# Side-chain swaps in a nanobody against a HicB family antitoxin

The target was a bacterial HicB family antitoxin from a type II toxin-antitoxin system, possibly a single domain of it.

Target sequence: MSHKFTAIVQQHGPFWIGWIVEVPGVNGQGSTRRELLDSLRSALRQTLEMNRDDALAAAEPPYEQEMIEVEAP

Starting nanobody: QVQLVESGGGLVQTGGSLRLSCAASGRSFSRYTMGWFRQAPGKEREFVSSINGSDGSTFYANSVKGRFTISRDNAKNTVYLQMNSLKAEDTAVYYCAAAAPISAEGFGEPLAGYWGQGTQVTVSS

Folding the sequences together gives this model.
């Protein structure tokens, strides 16, 4: 059950468009609903990776990392 | 917080040149695919040009190929559009946009996660 996100999906003319509610800047498009969801998954994965990399690169040593878990709202 | 701000628009004669800038703030966009779109009065916003963040590859709408050049300066978190040989048909509000890493060729309006406010370009004869 880890890594669930909320997608907004809309049909817009001949295309499906959408975005991820919890992560700003993650948008997608496809000619079918399935293709839209695949677009969103790809964009989301890449965005989460970039955000992680940027945050870690900005951290000035010395530092430690701690894993935390929160319940979904 | 996160902003894309366009500048460099203005009034220019047919055949003239302008350089647009899109300054990003609030985060690095160096790995994002960045692009320019434009909207003329009464028309839908259309793709102009894009540049991939990872390999620097570029893509252009057919209507601007050979006349416009997109570039980026990651140290300044800024994207540029050099517009040469301007035509009346280039008159529009120009928007900067950013998407998660995608091919420059594949950058369409619905993929943009961030948009600037736009800058007016007017080409008069």
């Amino acid at each position: 059950m880890s890594h669930k996100f909320t997608a907004i999906v809309q049909q817009h003319g001949p295309f499906w468009i959408g975005w991820i509610v919890e992560v700003p800047g993650v948008n997608g498009q496809g000619s079918t609903r399935r293709e839209l969801l695949d677009s969103l998954r790809s964009a989301l994965r890449q965005t989460l990776e970039m955000n992680r990399d940027d945050a870690l690169a900005a951290a000035e040593p010395p530092y430690e990392q701690e894993m935390i878990e929160v319940e979904a709202p | 917080q996160v902003q894309l701000v366009e500048s460099g628009g203005g009034l220019v004669q047919t055949g003239g040149s302008l350089r647009l800038s899109c300054a990003a703030s609030g985060r690095s966009f160096s790995r994002y695919t960045m692009g320019w779109f434009r909207q003329a009065p009464g028309k839908e916003r259309e793709f102009v040009s894009s540049i991939n963040g990872s390999d620097g590859s570029t893509f252009y709408a057919n209507s601007v190929k050979g006349r416009f050049t997109i570039s980026r300066d990651n140290a300044k978190n800024t994207v540029y559009l050099q517009m040469n040989s301007l035509k009346a048909e280039d008159t529009a509000v120009y928007y900067c946009a950013a998407a998660a890493p995608i091919s420059a060729e594949g950058f369409g309006e619905p993929l943009a996660g961030y948009w600037g406010q736009g800058t007016q370009v007017t080409v008069s004869s």

The site combined a helical surface with neighboring strands and a loop. From the binder's CDR1, Arg27 and Arg31 met the target's Asp54, Arg31 also reached Asp53, and Tyr32 rested against Met50. CDR3 extended from the target's helical Ala43 and Gln46 to its Gly25, Ile17, Gly28 and Gln29.

Numbering is sequential along each chain, without an antibody scheme. All structures and binding effects here were computed, and none was measured. Each mutant was compared with the baseline, the best design up to that point.

## Mutant 1

With tryptophan in place of Tyr32 and tyrosine in place of Leu111, computed binding went up. Trp32 kept the contact with the target's Met50 and also reached Gly25, while Tyr111 covered Gly28 and Gln29 as leucine had. The binder's Ala112 gained a backbone hydrogen bond to the target's Asn27. Broad rings may suit the flat surfaces that glycines leave, though neither swap was tested alone. Both entered the baseline.

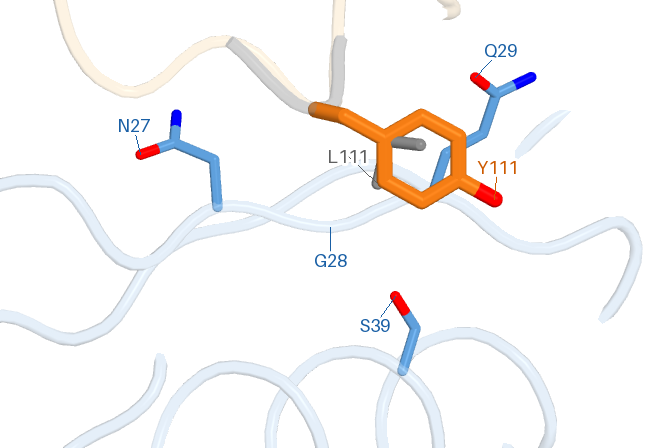
Tyrosine in place of Leu111 near the target's Asn27, Gly28 and Gln29, with the old side chain gray, the new one orange and target residues blue. In every panel, a dashed line is a polar contact in that particular model; the discussion ignores those that don't recur across predictions.

## Mutant 2

Tryptophan in place of Ala100, with asparagine in place of Pro110, sent computed binding sharply down. The complex could not be modelled reliably. Ala100 had sat against the target's Ala43, perhaps leaving no room for an indole, while a polar amide may have been a poor substitute for proline against the target's Ile17.

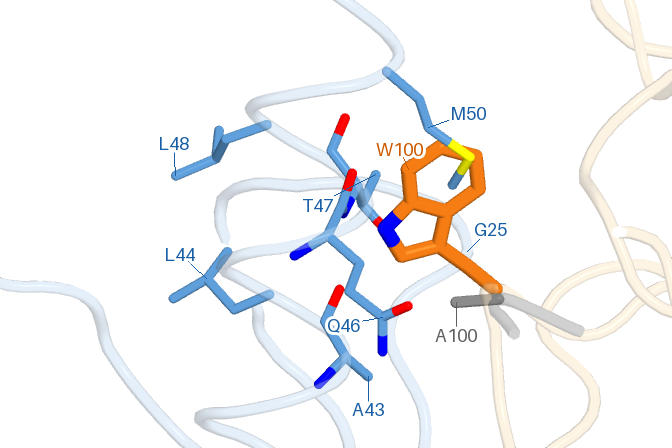
Tryptophan in place of Ala100, overlaid on the earlier pose near the target's Ala43, Gln46 and Thr47.

## Mutant 3

Alanine in place of Pro101 and histidine in place of Tyr111 brought computed binding far down, leaving the pose uncertain. Proline had touched the target's Gln46 and Met50, and tyrosine its Gly28 and Gln29. Both replacements were smaller, so lost surface could explain the drop.

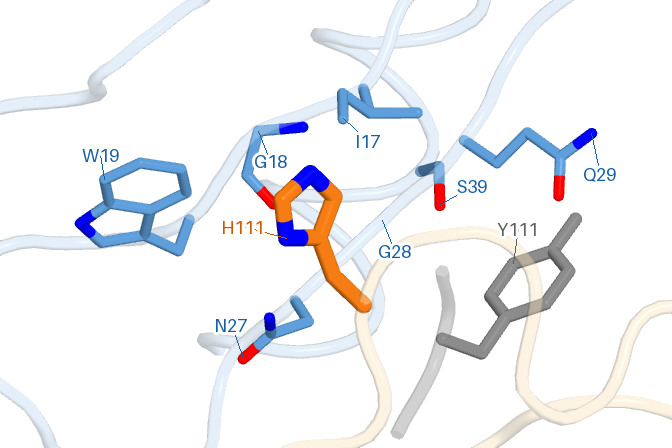
Histidine in place of Tyr111, overlaid on the earlier pose near the target's Gly28 and Gln29.

## Mutant 4

Aspartate in place of Gly108, tyrosine in place of Pro110 and phenylalanine in place of Tyr114 raised computed binding. Tyr110 retained the target's Ile17 and Gln29 and extended to His12, touching it and forming a hydrogen bond. Asp108 met the target's Gln29, where glycine had made no lasting contact. Phe114 gave up a hydrogen bond to the backbone of the target's Pro24 but lay against both Pro24 and Gly25. All three were carried forward, their separate contributions unresolved.

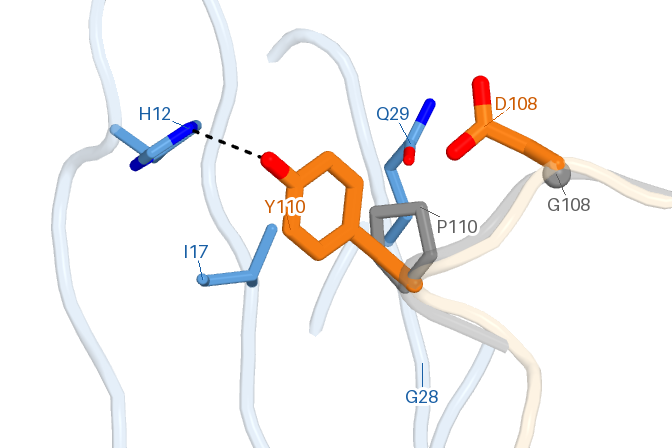
Tyrosine in place of Pro110 and aspartate in place of Gly108 near the target's His12, Ile17 and Gln29.

## Mutant 5

With alanine in place of Gly113, computed binding fell steeply, and no dependable pose emerged. Glycine had only grazed the target's Gly25 and Asn27, so lost contacts explain little. The added methyl may have lacked room, or the loop may have needed a backbone shape that favors glycine.

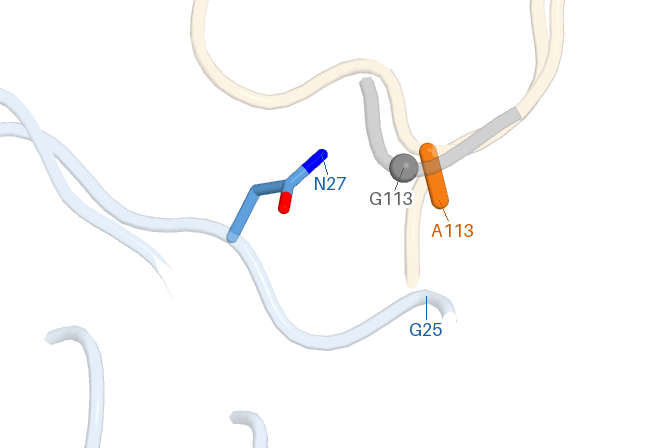
Alanine in place of Gly113 beside the target's Gly25 and Asn27.

## Mutant 6

Isoleucine in place of Tyr110 and leucine in place of Tyr111 drove computed binding far down. The binder could no longer be placed with confidence. Both rings were gone from the target's strands, along with the hydroxyl that could bond to its His12, suggesting that hydrophobicity alone was insufficient.

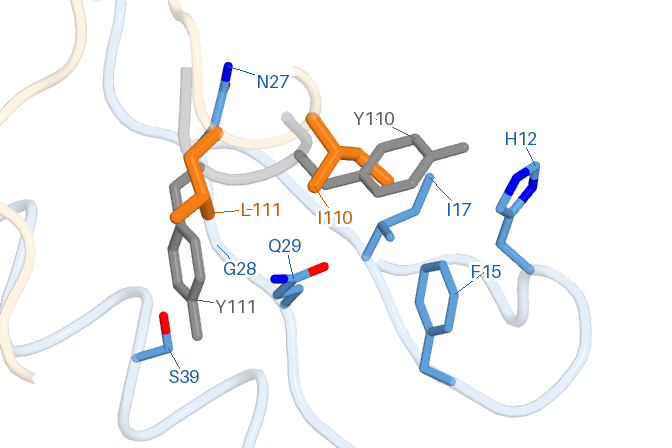
Isoleucine in place of Tyr110 and leucine in place of Tyr111 near the target's His12, Ile17 and Gln29.

## Mutant 7

Computed binding dropped heavily with phenylalanine in place of Tyr110 and histidine in place of Gly113. The pose was unresolved. Phenylalanine could not hydrogen-bond to the target's His12, but since even alanine had been costly at 113, histidine alone might account for the result.

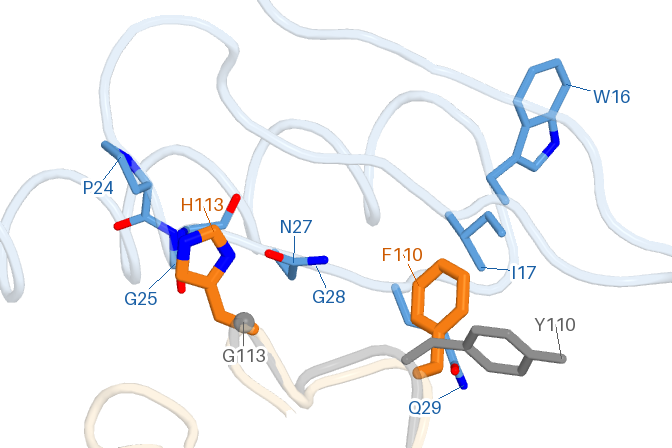
Phenylalanine in place of Tyr110 and histidine in place of Gly113, overlaid on the earlier pose near the target's Ile17, Gly25 and Asn27.

## Mutant 8

Arginine in place of Tyr110, glycine in place of Ala112 and leucine in place of Phe114 lowered computed binding greatly, with no trustworthy complex. Rings were removed from beside the target's His12 and Pro24. Glycine could in principle keep the backbone bond to the target's Asn27, but may have loosened the loop.

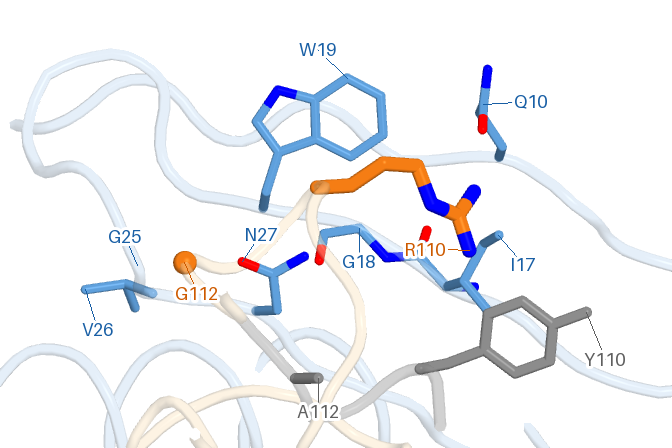
Arginine in place of Tyr110 and glycine in place of Ala112, overlaid on the earlier pose near the target's Ile17 and Asn27.

## Mutant 9

Proline in place of Tyr111 and tyrosine in place of Phe114 took computed binding a long way down. No settled pose was found. Tyr114 had been accommodated earlier, making proline the likelier cause: it removed the ring over the target's Gly28 and Gln29 and constrained the backbone next to the binder's Ala112.

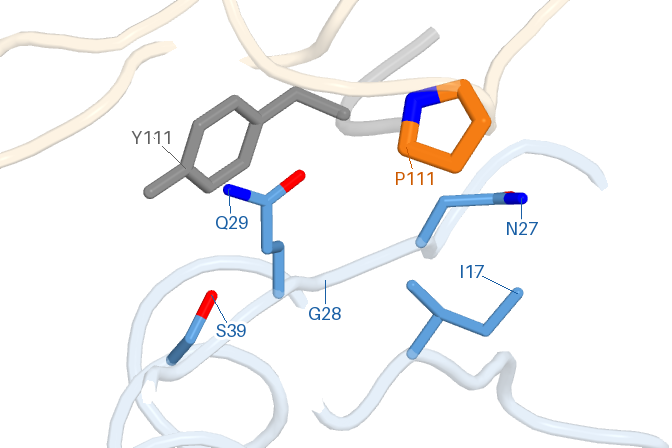
Proline in place of Tyr111, overlaid on the earlier pose near the target's Asn27, Gly28 and Gln29.

## Mutant 10

With glutamine in place of Tyr110, computed binding went far down, and the placement became unreliable. Glutamine can form hydrogen bonds, but it probably could not reproduce the ring's fit against the target's His12, Ile17 and Gln29.

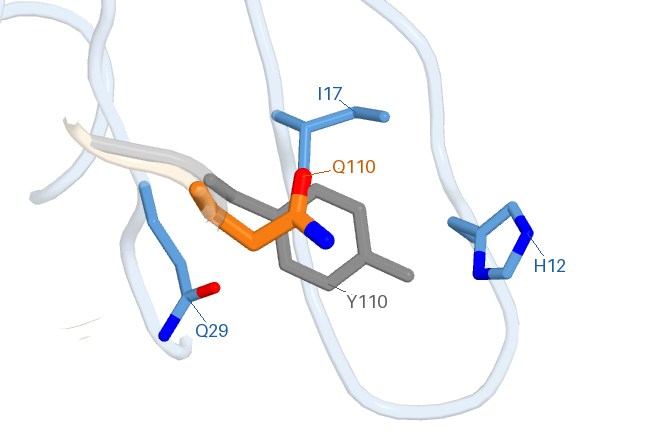
Glutamine in place of Tyr110 near the target's His12, Ile17 and Gln29.

## Mutant 11

Leucine in place of Phe114 cut computed binding severely, leaving no credible pose. A flat ring presumably covered the target's Pro24 and Gly25 better than a branched side chain could.

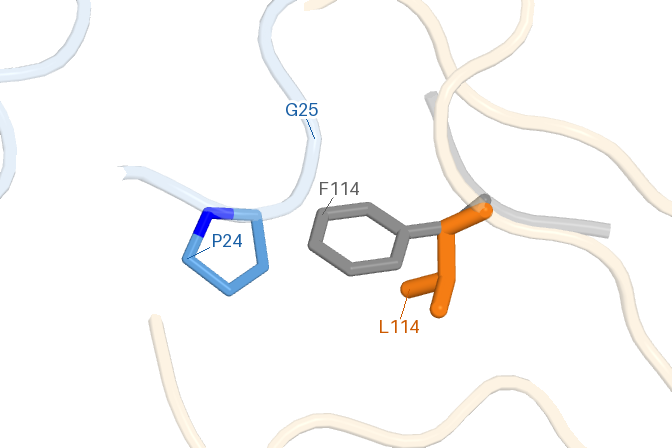
Leucine in place of Phe114 beside the target's Pro24 and Gly25.

## Mutant 12

Phenylalanine in place of Tyr111 left computed binding about level. The ring still lay over the target's Gly28 and Gln29, so the hydroxyl appeared dispensable. The baseline kept tyrosine.

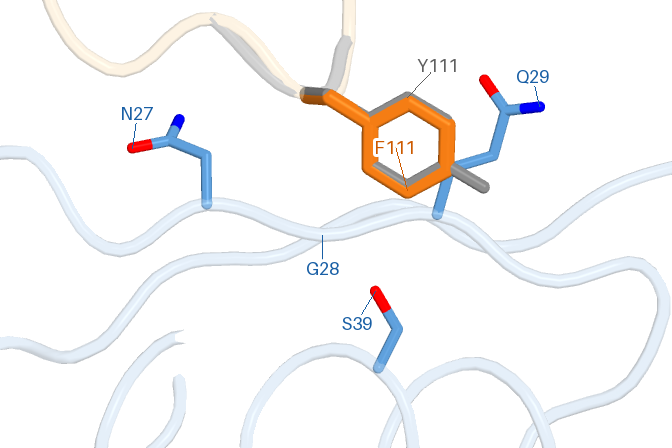
Phenylalanine in place of Tyr111 beside the target's Gly28 and Gln29.

## Mutant 13

Arginine in place of Tyr110, this time alone, sent computed binding steeply down. The complex was again uncertain. Length and hydrogen-bond donors apparently did not make up for the ring, and a charge may have been unwelcome near the target's Ile17.

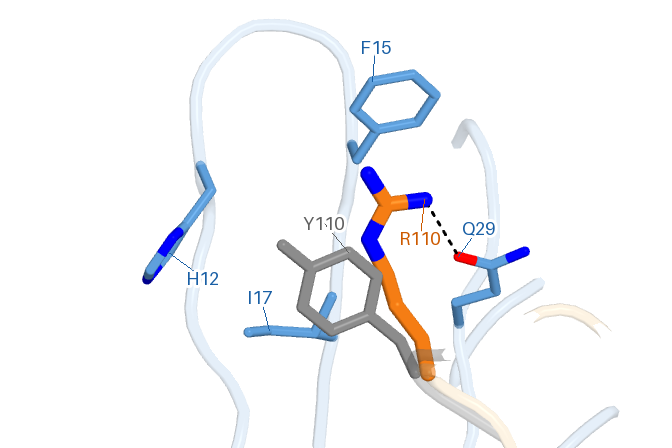
Arginine in place of Tyr110 near the target's His12, Phe15 and Ile17.

## Mutant 14

With asparagine in place of Arg31, computed binding fell a long way, and no convincing pose remained. Arginine had lain along the target's Met50 and formed a salt bridge with Asp53. The short, neutral amide lacked the charge and probably the reach.

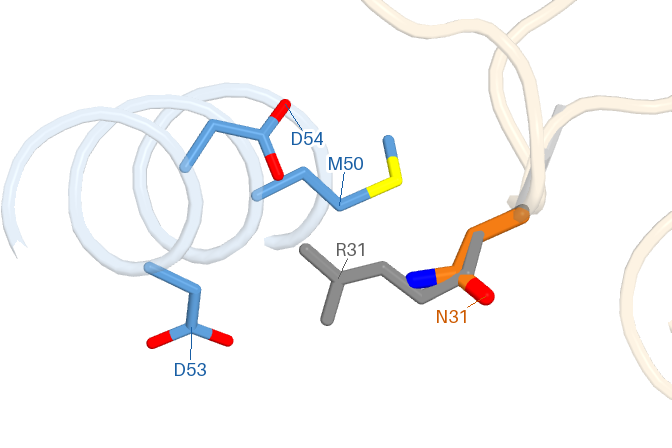
Asparagine in place of Arg31, overlaid on the earlier pose near the target's Met50, Asp53 and Asp54.

## Mutant 15

Glycine in place of Asp108 moved computed binding up. Contact from this position to the target's Gln29 dwindled, but the binder's Tyr110 gained a backbone hydrogen bond to that residue. Removing the side chain may have let the loop settle against the strand. This return to the starting residue became the baseline.

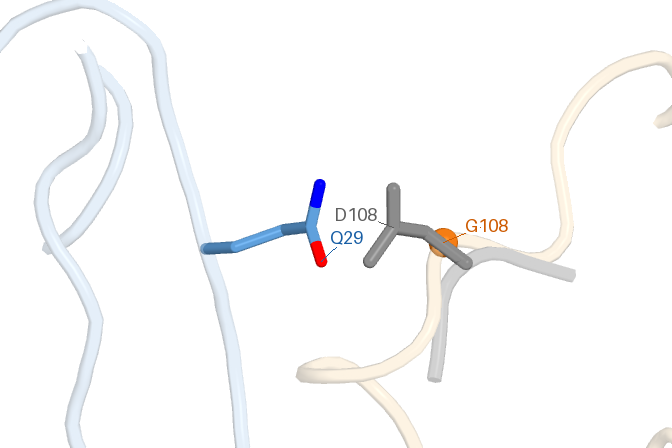
Glycine in place of Asp108 beside the target's Gln29.

## Mutant 16

Histidine in place of Gly108 brought computed binding down. Like aspartate, it leaned against the target's Gln29, and the backbone bond from the binder's Tyr110 disappeared. With both side chains, the added contact seemed worth less than the bond it displaced.

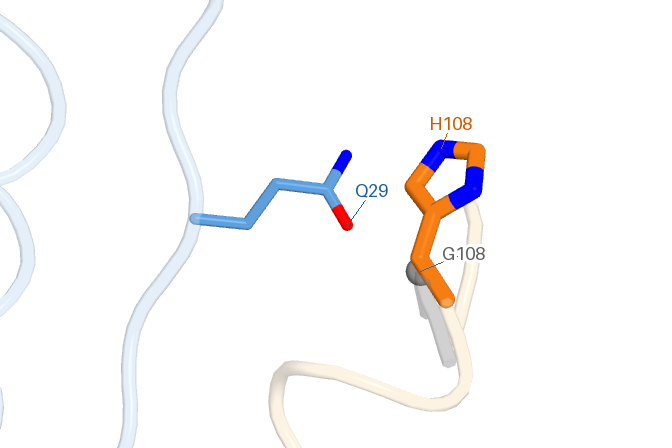
Histidine in place of Gly108 beside the target's Gln29.

## Mutant 17

With glutamine in place of Pro101, leucine in place of Tyr111 and threonine in place of Phe114, computed binding dropped sharply. The binder shifted. Gln101 traded the target's Gln46 and Met50 for Ala43, Leu111 exchanged its Gly28 and Gln29 contacts for a backbone bond to the target's Asn27, and Thr114 held no consistent contact.

The binder's Tyr110 lost His12 and its backbone bond to Gln29 on the target. New contacts, from Tyr110 to the target's Trp19 and from Ala100 to its Thr47, evidently did not compensate.

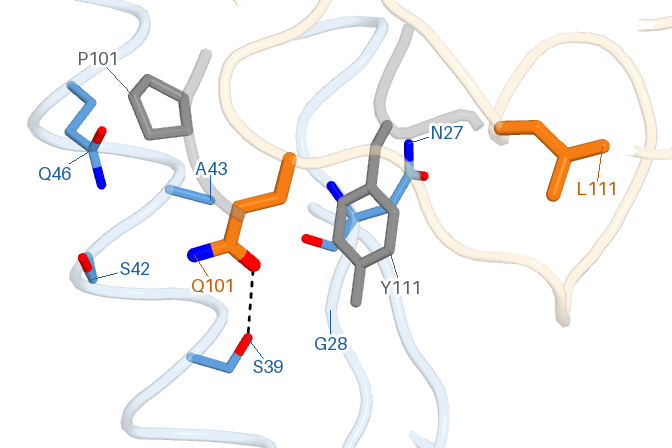
Glutamine in place of Pro101 and leucine in place of Tyr111, with the old binder overlaid on the new pose near the target's Asn27, Ala43 and Gln46.

## Mutant 18

Leucine in place of Pro101 made no appreciable difference to computed binding. It lost the backbone bond to the target's Gln46 and the contacts with Gln46 and Met50, resting instead against Ser42 and Ala43. One nonpolar fit along the helix seemed to substitute for another. The baseline kept proline.

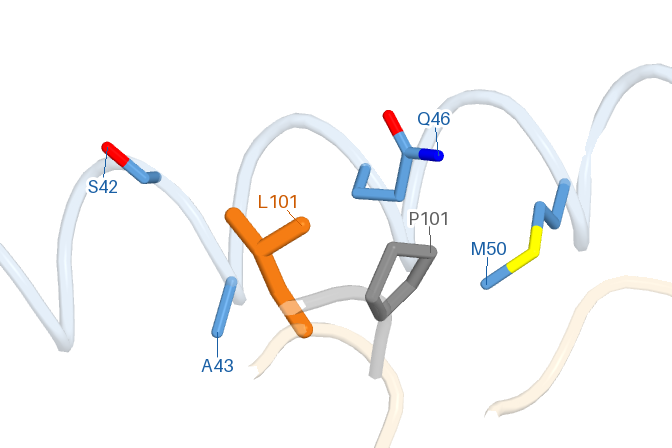
Leucine in place of Pro101 near the target's Ser42, Ala43, Gln46 and Met50.

## What the predictions favor

The best design was mutant 15, with a confidently modelled interface and computed binding far above the start. It carried tryptophan in place of Tyr32, tyrosine in place of both Pro110 and Leu111, and phenylalanine in place of Tyr114.

Final nanobody: QVQLVESGGGLVQTGGSLRLSCAASGRSFSRWTMGWFRQAPGKEREFVSSINGSDGSTFYANSVKGRFTISRDNAKNTVYLQMNSLKAEDTAVYYCAAAAPISAEGFGEYYAGFWGQGTQVTVSS

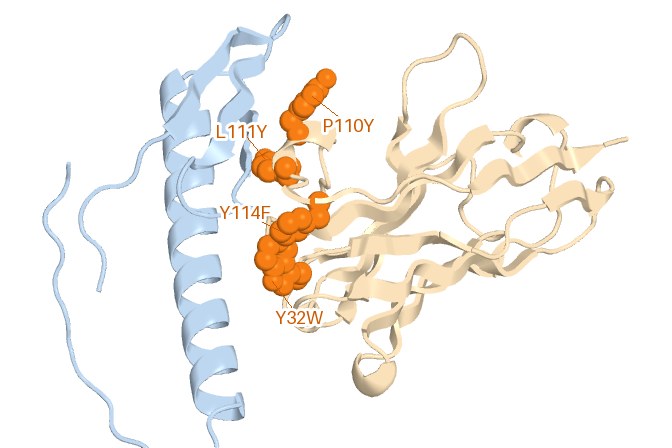
The final complex, with the target pale blue, the binder pale orange and side chains that differ from the start as orange spheres.

On the target's strands and loop, the predictions favored aromatic CDR3 residues: tyrosine at 110 against His12 and Ile17, tyrosine or phenylalanine at 111 over Gly28 and Gln29, and phenylalanine at 114 against Pro24 and Gly25. Glycines at the binder's 108 and 113 were preferred, probably helping the backbone of Tyr110 and Ala112 bond to the target's Gln29 and Asn27.

On the helical side, they favored Arg31 opposite the target's Asp53 and accepted proline or leucine at the binder's 101. Trp32 against the target's Met50 and a small Ala100 against its Ala43 belonged to the best design but were never isolated, and Arg27, paired with the target's Asp54, was never varied.

The predictions argued against glutamine or arginine at the binder's 110, leucine at 114, asparagine at 31, and added side chains at 108 or 113.